# Side-chain preferences of a minibinder against a Novosphingobium protein

Target, a bacterial virulence domain-containing protein from Novosphingobium (possibly a single domain of it): MLGWLGAWNASPYVELPARTRQAGTGRYAAVLLSGDMGLRAGLGGELARRLADHGISTVAVNSLTYFKQRRTPGDVSNLLAGAIRKAMALGKTERVIVLGQSFGSDMVHVGLEHLPADMRRHVSLVVLTVPTRTVFLRVSPLEWLDRTPPDAPALPSASKLNWVPVVCIRGRDEPDSLCPLLHLPNLTRIVLPGDHYLGKDADRLFGAVSDAIARHALPGPAASR

Starting binder, 63 residues: MIDYTIDEVVDMMADLDDENLKKLKKYFKMLKKNKDNLTDEQEIIYLWLKKMFKFMKDFYGID

The two are predicted to dock like this:
């Protein structure tokens, strides 16, 4: 059951080529960073699979694999740059949507803060699914059980996403969501039923994400124009 | 008696396949049976595995 996304011991990346070609979506690819349960459990893996099934080649990052040791913000920036390059190659496009779920959302805004300008132009949309108010740079039982202090507050790095459209998705009943604190000129807030786990409704999450992607559908030119 | 470190448990969860899942379930059952006598490290592992398995069961129906 848990093997469809593959098991590999060294690489945090899972390449999910688009399974179908759909008009309006074949012009970009996706990067998705999983939560701290990895890609085999939780909404991150479910979202990544649905993106690929609906025509968006996706590079998913297994956060449990990559963050089992403590990383620096620079490491996360390098991880995202690598994932973006892989997604561009996989989708044969220079336009990429960057998404995260839970821990992965926190790593998205941390990693994008220091992303080089020549890479930033490839990022067409950022989706933060259930981001929280604090950042951990490691996934381990101690951090997951709140037995260590967080590495940083989330708001400073998230507030620097003023250069790209941002969608912030929270659960209606979610405690400690980052979304209400985030103030960007380019921000769309979405509230879905449930708590941090959004009622475990991956279809509703994908619907909200899909609608947001359609709203930000590219006007035609990739950066290669 | 099986005894894993936190790092070993995290490695198995990060590279989870059917074999590692069986190992973790067996270890969790042993920790649960002995929960009044766990070391500090074993208690951390027990609590983490308890939450992970509950999440998997609730989310995917995985026992």
């Amino acid at each position: 059951m848990l093997g469809w996304l593959g098991a590999w011991n060294a690489s945090p990346y899972v390449e999910l080529p688009a399974r179908t070609r759909q008009a309006g979506t074949g012009r970009y690819a996706a990067v998705l960073l999983s939560g701290d349960m990895g890609l085999r459990a939780g909404l991150g893996g479910e979202l990544a699979r649905r993106l690929a099934d609906h025509g968006i080649s996706t590079v998913a990052v297994n956060s449990l694999t990559y963050f089992k040791q403590r990383r620096t913000p620079g490491d996360v920036s390098n991880l995202l740059a690598g994932a973006i390059r892989k997604a561009m190659a996989l989708g044969k496009t220079e336009r990429v949507i960057v998404l995260g779920q839970s821990f992965g959302s926190d790593m998205v805004h941390v990693g994008l803060e220091h992303l080089p300008a020549d890479m930033r132009r490839h990022v067409s949309l950022v989706v933060l699914t259930v981001p929280t108010r604090t950042v951990f740079l490691r996934v381990s039982p101690l951090e997951w059980l709140d037995r260590t202090p967080p590495d940083a507050p989330a708001l400073p790095s998230a507030s620097k996403l003023n250069w790209v459209p941002v969608v912030c998705i929270r659960g209606r009943d979610e405690p400690d969501s980052l979304c209400p604190l985030l103030h960007l000129p380019n921000l769309t807030r979405i509230v879905l039923p449930g708590d941090h786990y959004l009622g475990k409704d991956a279809d509703r999450l994908f619907g909200a994400v899909s609608d947001a992607i359609a709203r930000h559908a590219l006007p035609g030119p990739a950066a290669s124009r | 008696m099986i005894d894993y470190t936190i790092d070993e448990v995290v490695d198995m969860m990060a590279d989870l396949d059917d074999e590692n899942l069986k190992k973790l379930k067996k270890y969790f059952k042993m920790l649960k049976k002995n929960k009044d006598n766990l070391t500090d490290e074993q208690e951390i592992i027990y609590l983490w595995l308890k939450k992970m398995f509950k999440f998997m069961k609730d989310f995917y129906g995985i026992d």

The target site combines hydrophobic side chains, including M37, L64, P141, W144 and L145, with charged ones such as D36, R40, E46, K68, R138 and K200. The starting binder meets it with helix 1, the loop that follows, helix 3 and the C-terminal tail. All structures and effects described here come from computation, and none from experiment. Each round makes one substitution in the running best and is judged against it.

## Helix 3 and helix 2

Round 1 changes K to R at position 51, in helix 3. Engineered into the starting design, the substitution is predicted to tighten binding. The lysine lies against target W144 and L145. The arginine keeps W144, trades L145 for M37, and adds a salt bridge to target D36 and a hydrogen bond to Y197. Its longer reach and branched guanidinium group probably let it engage these polar partners while its stem stays against nonpolar surface. R51 is carried forward.

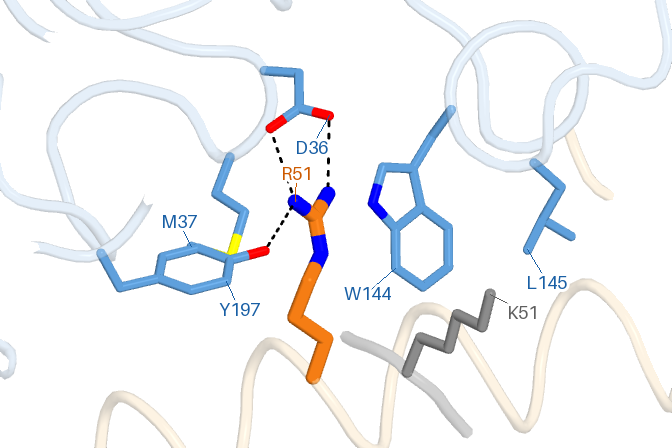
K to R at position 51, with the old side chain in gray, the new one in orange, and target D36, M37, W144, L145 and Y197 in blue. Dashes in these pictures mark polar contacts in a single prediction; the description keeps to bonds found in a majority of the models.

Bearing N to R at position 20 in round 2, the binder is expected to bind with about unchanged strength. Neither residue at this helix 2 position touches the target consistently, so the added charge has no steady partner there. N20 stays.

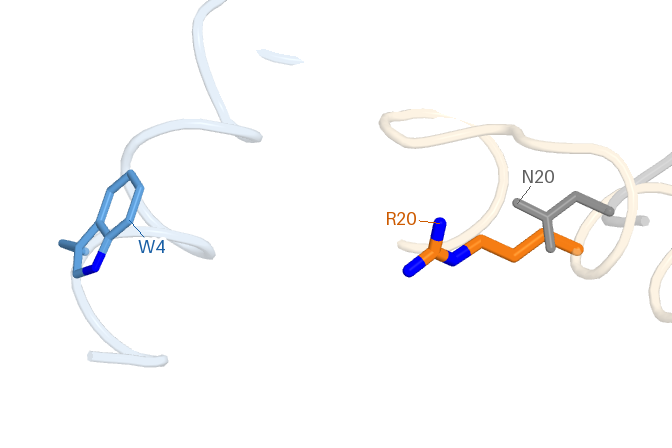
N to R at position 20, shown with target W4.

## Helix 1 and its surroundings

The round 3 variant, D to E at position 11, probably binds about equally well in the model. Both acids form a salt bridge from helix 1 to target K68. The longer glutamate also rests against that lysine, to no evident benefit, and D11 is retained.

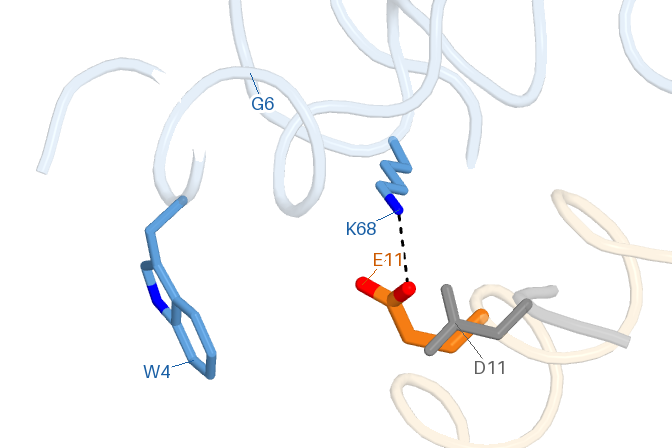
D to E at position 11, shown with target W4, G6 and K68.

After M to V at position 12 in round 4, predicted affinity is maintained. This helix 1 position has no stable contact with the target as either methionine or the smaller, branched valine. The running best keeps M12.

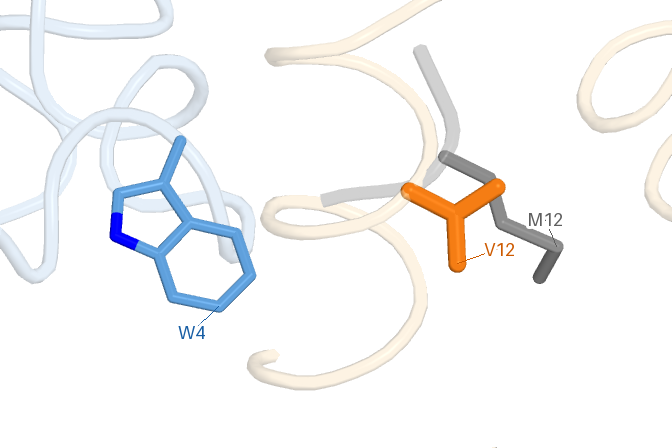
M to V at position 12, shown with target W4.

## The helix 3 contact near P141 and L145

In round 5, with I to T at position 44, modelled recognition of the target is poorer. The isoleucine sits against target P141, L145 and R147. Threonine keeps P141 and hydrogen-bonds to R147 but loses L145, and the salt bridges from binder D7 to target R138 and from binder R51 to target D36 also disappear. A small polar side chain seems to cover this largely hydrophobic patch too poorly for a hydrogen bond to compensate. I44 stays.

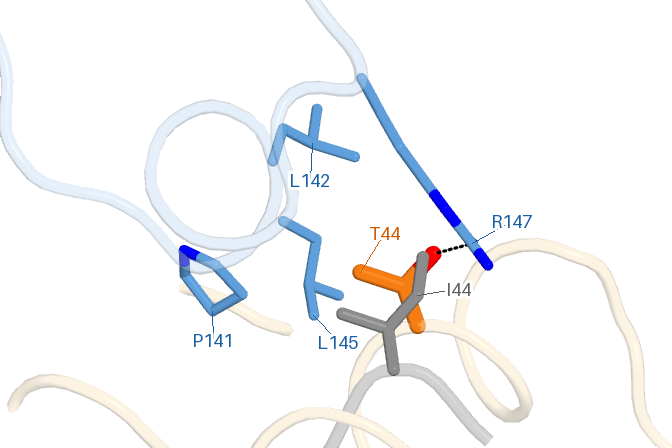
I to T at position 44, shown with target P141, L142, L145 and R147.

## The end of helix 1

For round 6, D to E at position 15, the predicted binding outlook is likely neutral. Neither acid at this loop position holds a lasting contact with the target, and the substitution is not kept.

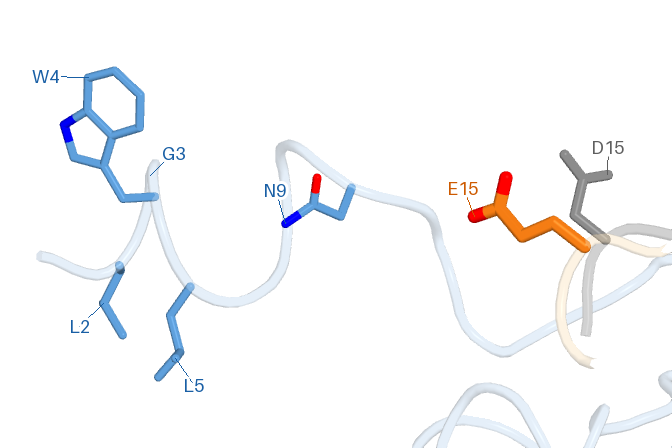
D to E at position 15, shown with target L2, G3, W4, L5 and N9.

Introduced into the running best in round 7, M to Q at position 13 is predicted to strengthen binding. Both side chains lie against target L64, with glutamine offering a neutral polar tip on a chain of similar length. Elsewhere, binder W48 and M52 gain contact with target M37 and binder A14 with target K68, while some other packing is lost. The binder may settle slightly differently, but the contacts at position 13 do not explain the gain. Q13 is carried forward.

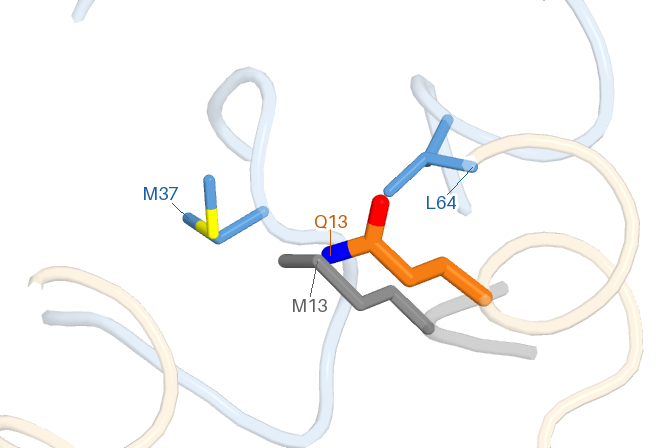
M to Q at position 13, shown with target M37 and L64.

## Helix 3 from K200 to L145

With F to D at position 55 in round 8, the binder is computed to bind more strongly. The phenylalanine touches target A41, Y197 and K200. Aspartate gives up this packing and forms a salt bridge with K200, which suggests that a complementary charge suits this spot better than an aromatic ring. D55 joins the running best.

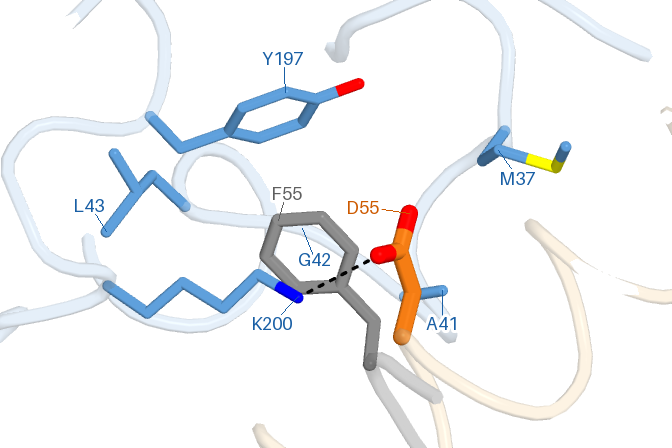
F to D at position 55, shown with target M37, A41, G42, L43, Y197 and K200.

Round 9 tests M to F at position 52, and the variant is predicted to bind about as well as the running best. The ring keeps the methionine's contact with target M37 and also reaches A41, while binder L16 loses its backbone hydrogen bond to target R40. There appears to be room for extra bulk but no net reward, and M52 remains.

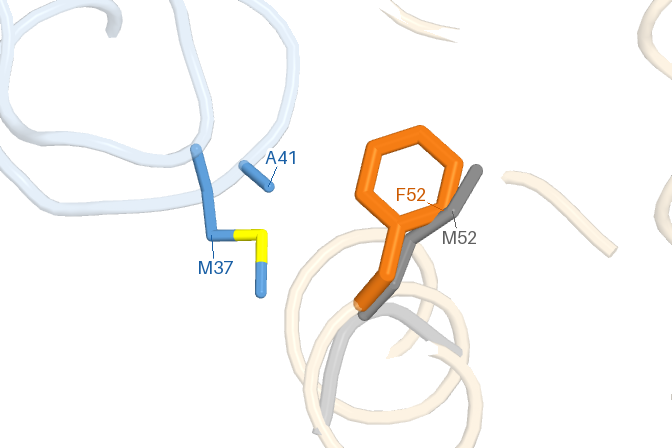
M to F at position 52, shown with target M37 and A41.

Following I to L at position 44 in round 10, computed affinity holds steady. In the current running best, isoleucine contacts target P141 and L145, whereas leucine contacts L145 and R147. Taken with the threonine result, this suggests that hydrophobic bulk against L145 matters more than where the side chain branches. I44 is retained.

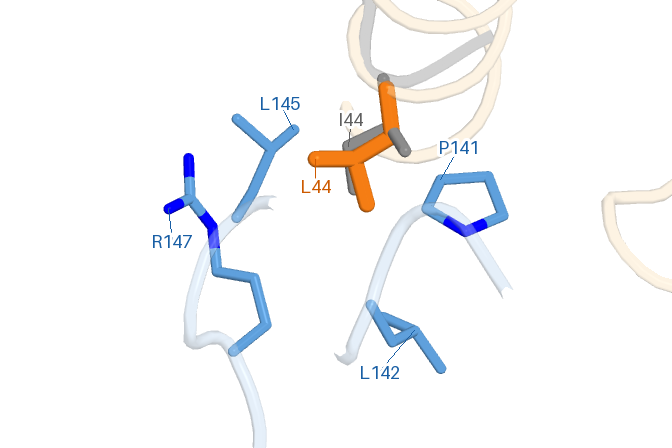
I to L at position 44, shown with target P141, L142, L145 and R147.

## Contacts around R40 and L64

In the round 11 variant, L to I at position 16, predicted recognition is intact. The leucine's backbone hydrogen bond to target R40 gives way to packing of the isoleucine on the same residue, and binder D15 gains a salt bridge to target K68. These changes appear to balance, and L16 stays.

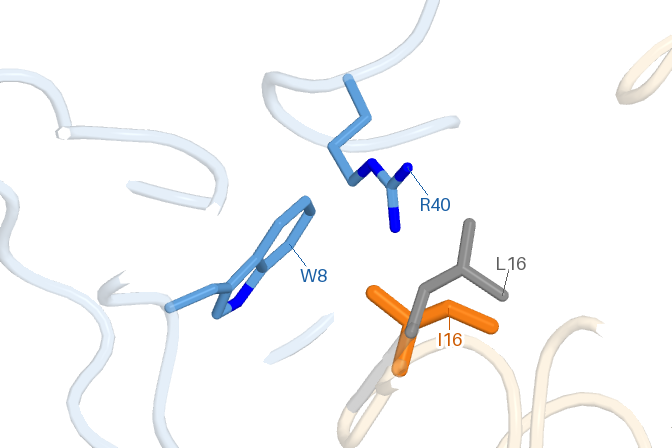
L to I at position 16, shown with target W8 and R40.

For Q to K at position 13 in round 12, the predicted outlook is strongly negative. Lysine keeps the contact with target L64 and adds M37, so its positive charge lies among hydrophobic side chains with no salt bridge to offset it. The cost of shedding water from that charge is a plausible cause, since neutral methionine and glutamine are both accommodated. Binder V10 also loses target P141, and binder L47 loses target W144. Q13 is kept.

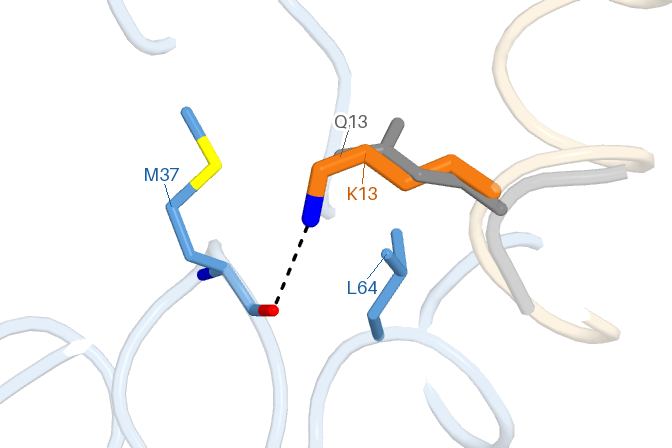
Q to K at position 13, shown with target M37 and L64.

## The C-terminal tail

Engineered into the running best in round 13, Y to Q at position 60 tightens predicted binding. The tyrosine lies against target R40 and R49, hydrogen-bonding to R49 and to the backbone of L39. With glutamine, the binder's own backbone hydrogen-bonds to target E46 and R49. Binder F59 gains contact with target A41 and Y197, although the salt bridge from binder D55 to target K200 is lost. Removing the ring may let the tail sit more snugly, since the new hydrogen bonds do not use the glutamine side chain. Q60 is carried forward.

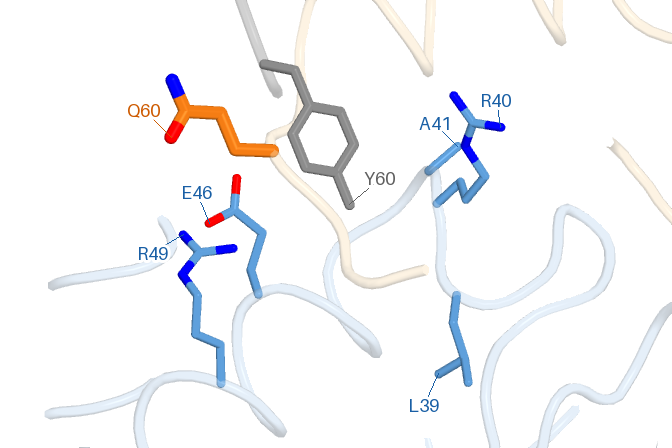
Y to Q at position 60, shown with target L39, R40, A41, E46 and R49.

## Charged contacts at D36 and K68

Bearing R to L at position 51 in round 14, the binder is predicted to bind less strongly. Leucine preserves the packing on target M37 and W144 but can form neither the salt bridge to D36 nor the hydrogen bond to Y197. Binder F59 and Q60 also lose some of their hold on the target. Because lysine and leucine both lack the arginine's polar contacts and both fare worse, those contacts probably account for its advantage. R51 stays.

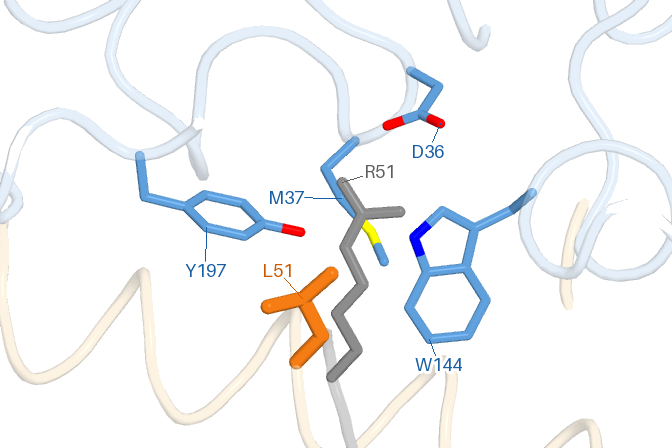
R to L at position 51, shown with target D36, M37, W144 and Y197.

The round 15 variant, D to S at position 11, probably binds about equally, according to the prediction. Serine loses the salt bridge to target K68 and makes no steady contact in its place. That ion pair thus seems to contribute little, perhaps because water competes for both charges. D11 is retained.

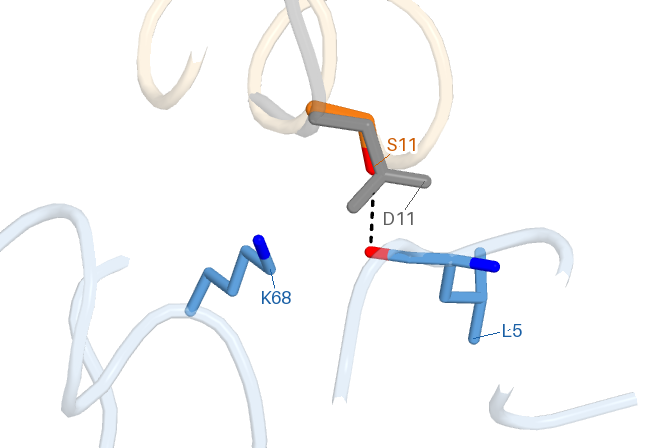
D to S at position 11, shown with target L5 and K68.

## The assembled interface

The best design overall comes from round 13 and combines R51, Q13, D55 and Q60. It is predicted to bind far better than the starting design, and its interface is modelled with confidence.

Final binder: MIDYTIDEVVDMQADLDDENLKKLKKYFKMLKKNKDNLTDEQEIIYLWLKRMFKDMKDFQGID

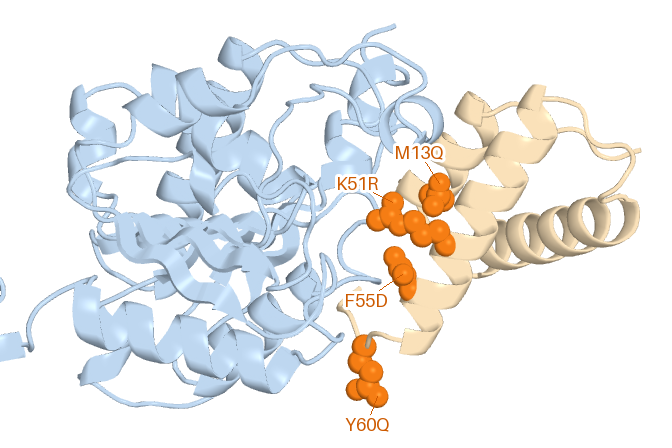
The whole final complex, with the target in pale blue, the binder in pale orange and the side chains that differ from the start as orange spheres.

The predictions favor a hydrophobic center with well-placed polar groups around it. Binder I6 and V10 cover target P141, W48 spans target M37, P141 and W144, and F59 lies among target A41, L43 and Y197, though none of these binder residues was varied. Position 44 does best with a bulky aliphatic side chain against target L145, and position 52 accepts methionine or phenylalanine against target M37.

Among the polar positions, 51 favors arginine, which reaches target D36 and Y197, and 13 favors neutral glutamine beside target L64. Position 55 favors aspartate over phenylalanine near target K200, although in the final model it is binder D58 that forms the salt bridge. Position 60 favors glutamine over tyrosine, with its backbone bonding to target E46 and R49. Positions 11, 12, 15, 16 and 20 are indifferent to the substitutions tried. The predictions argue against threonine at 44, a purely hydrophobic side chain at 51 and, most strongly, a positively charged lysine at 13.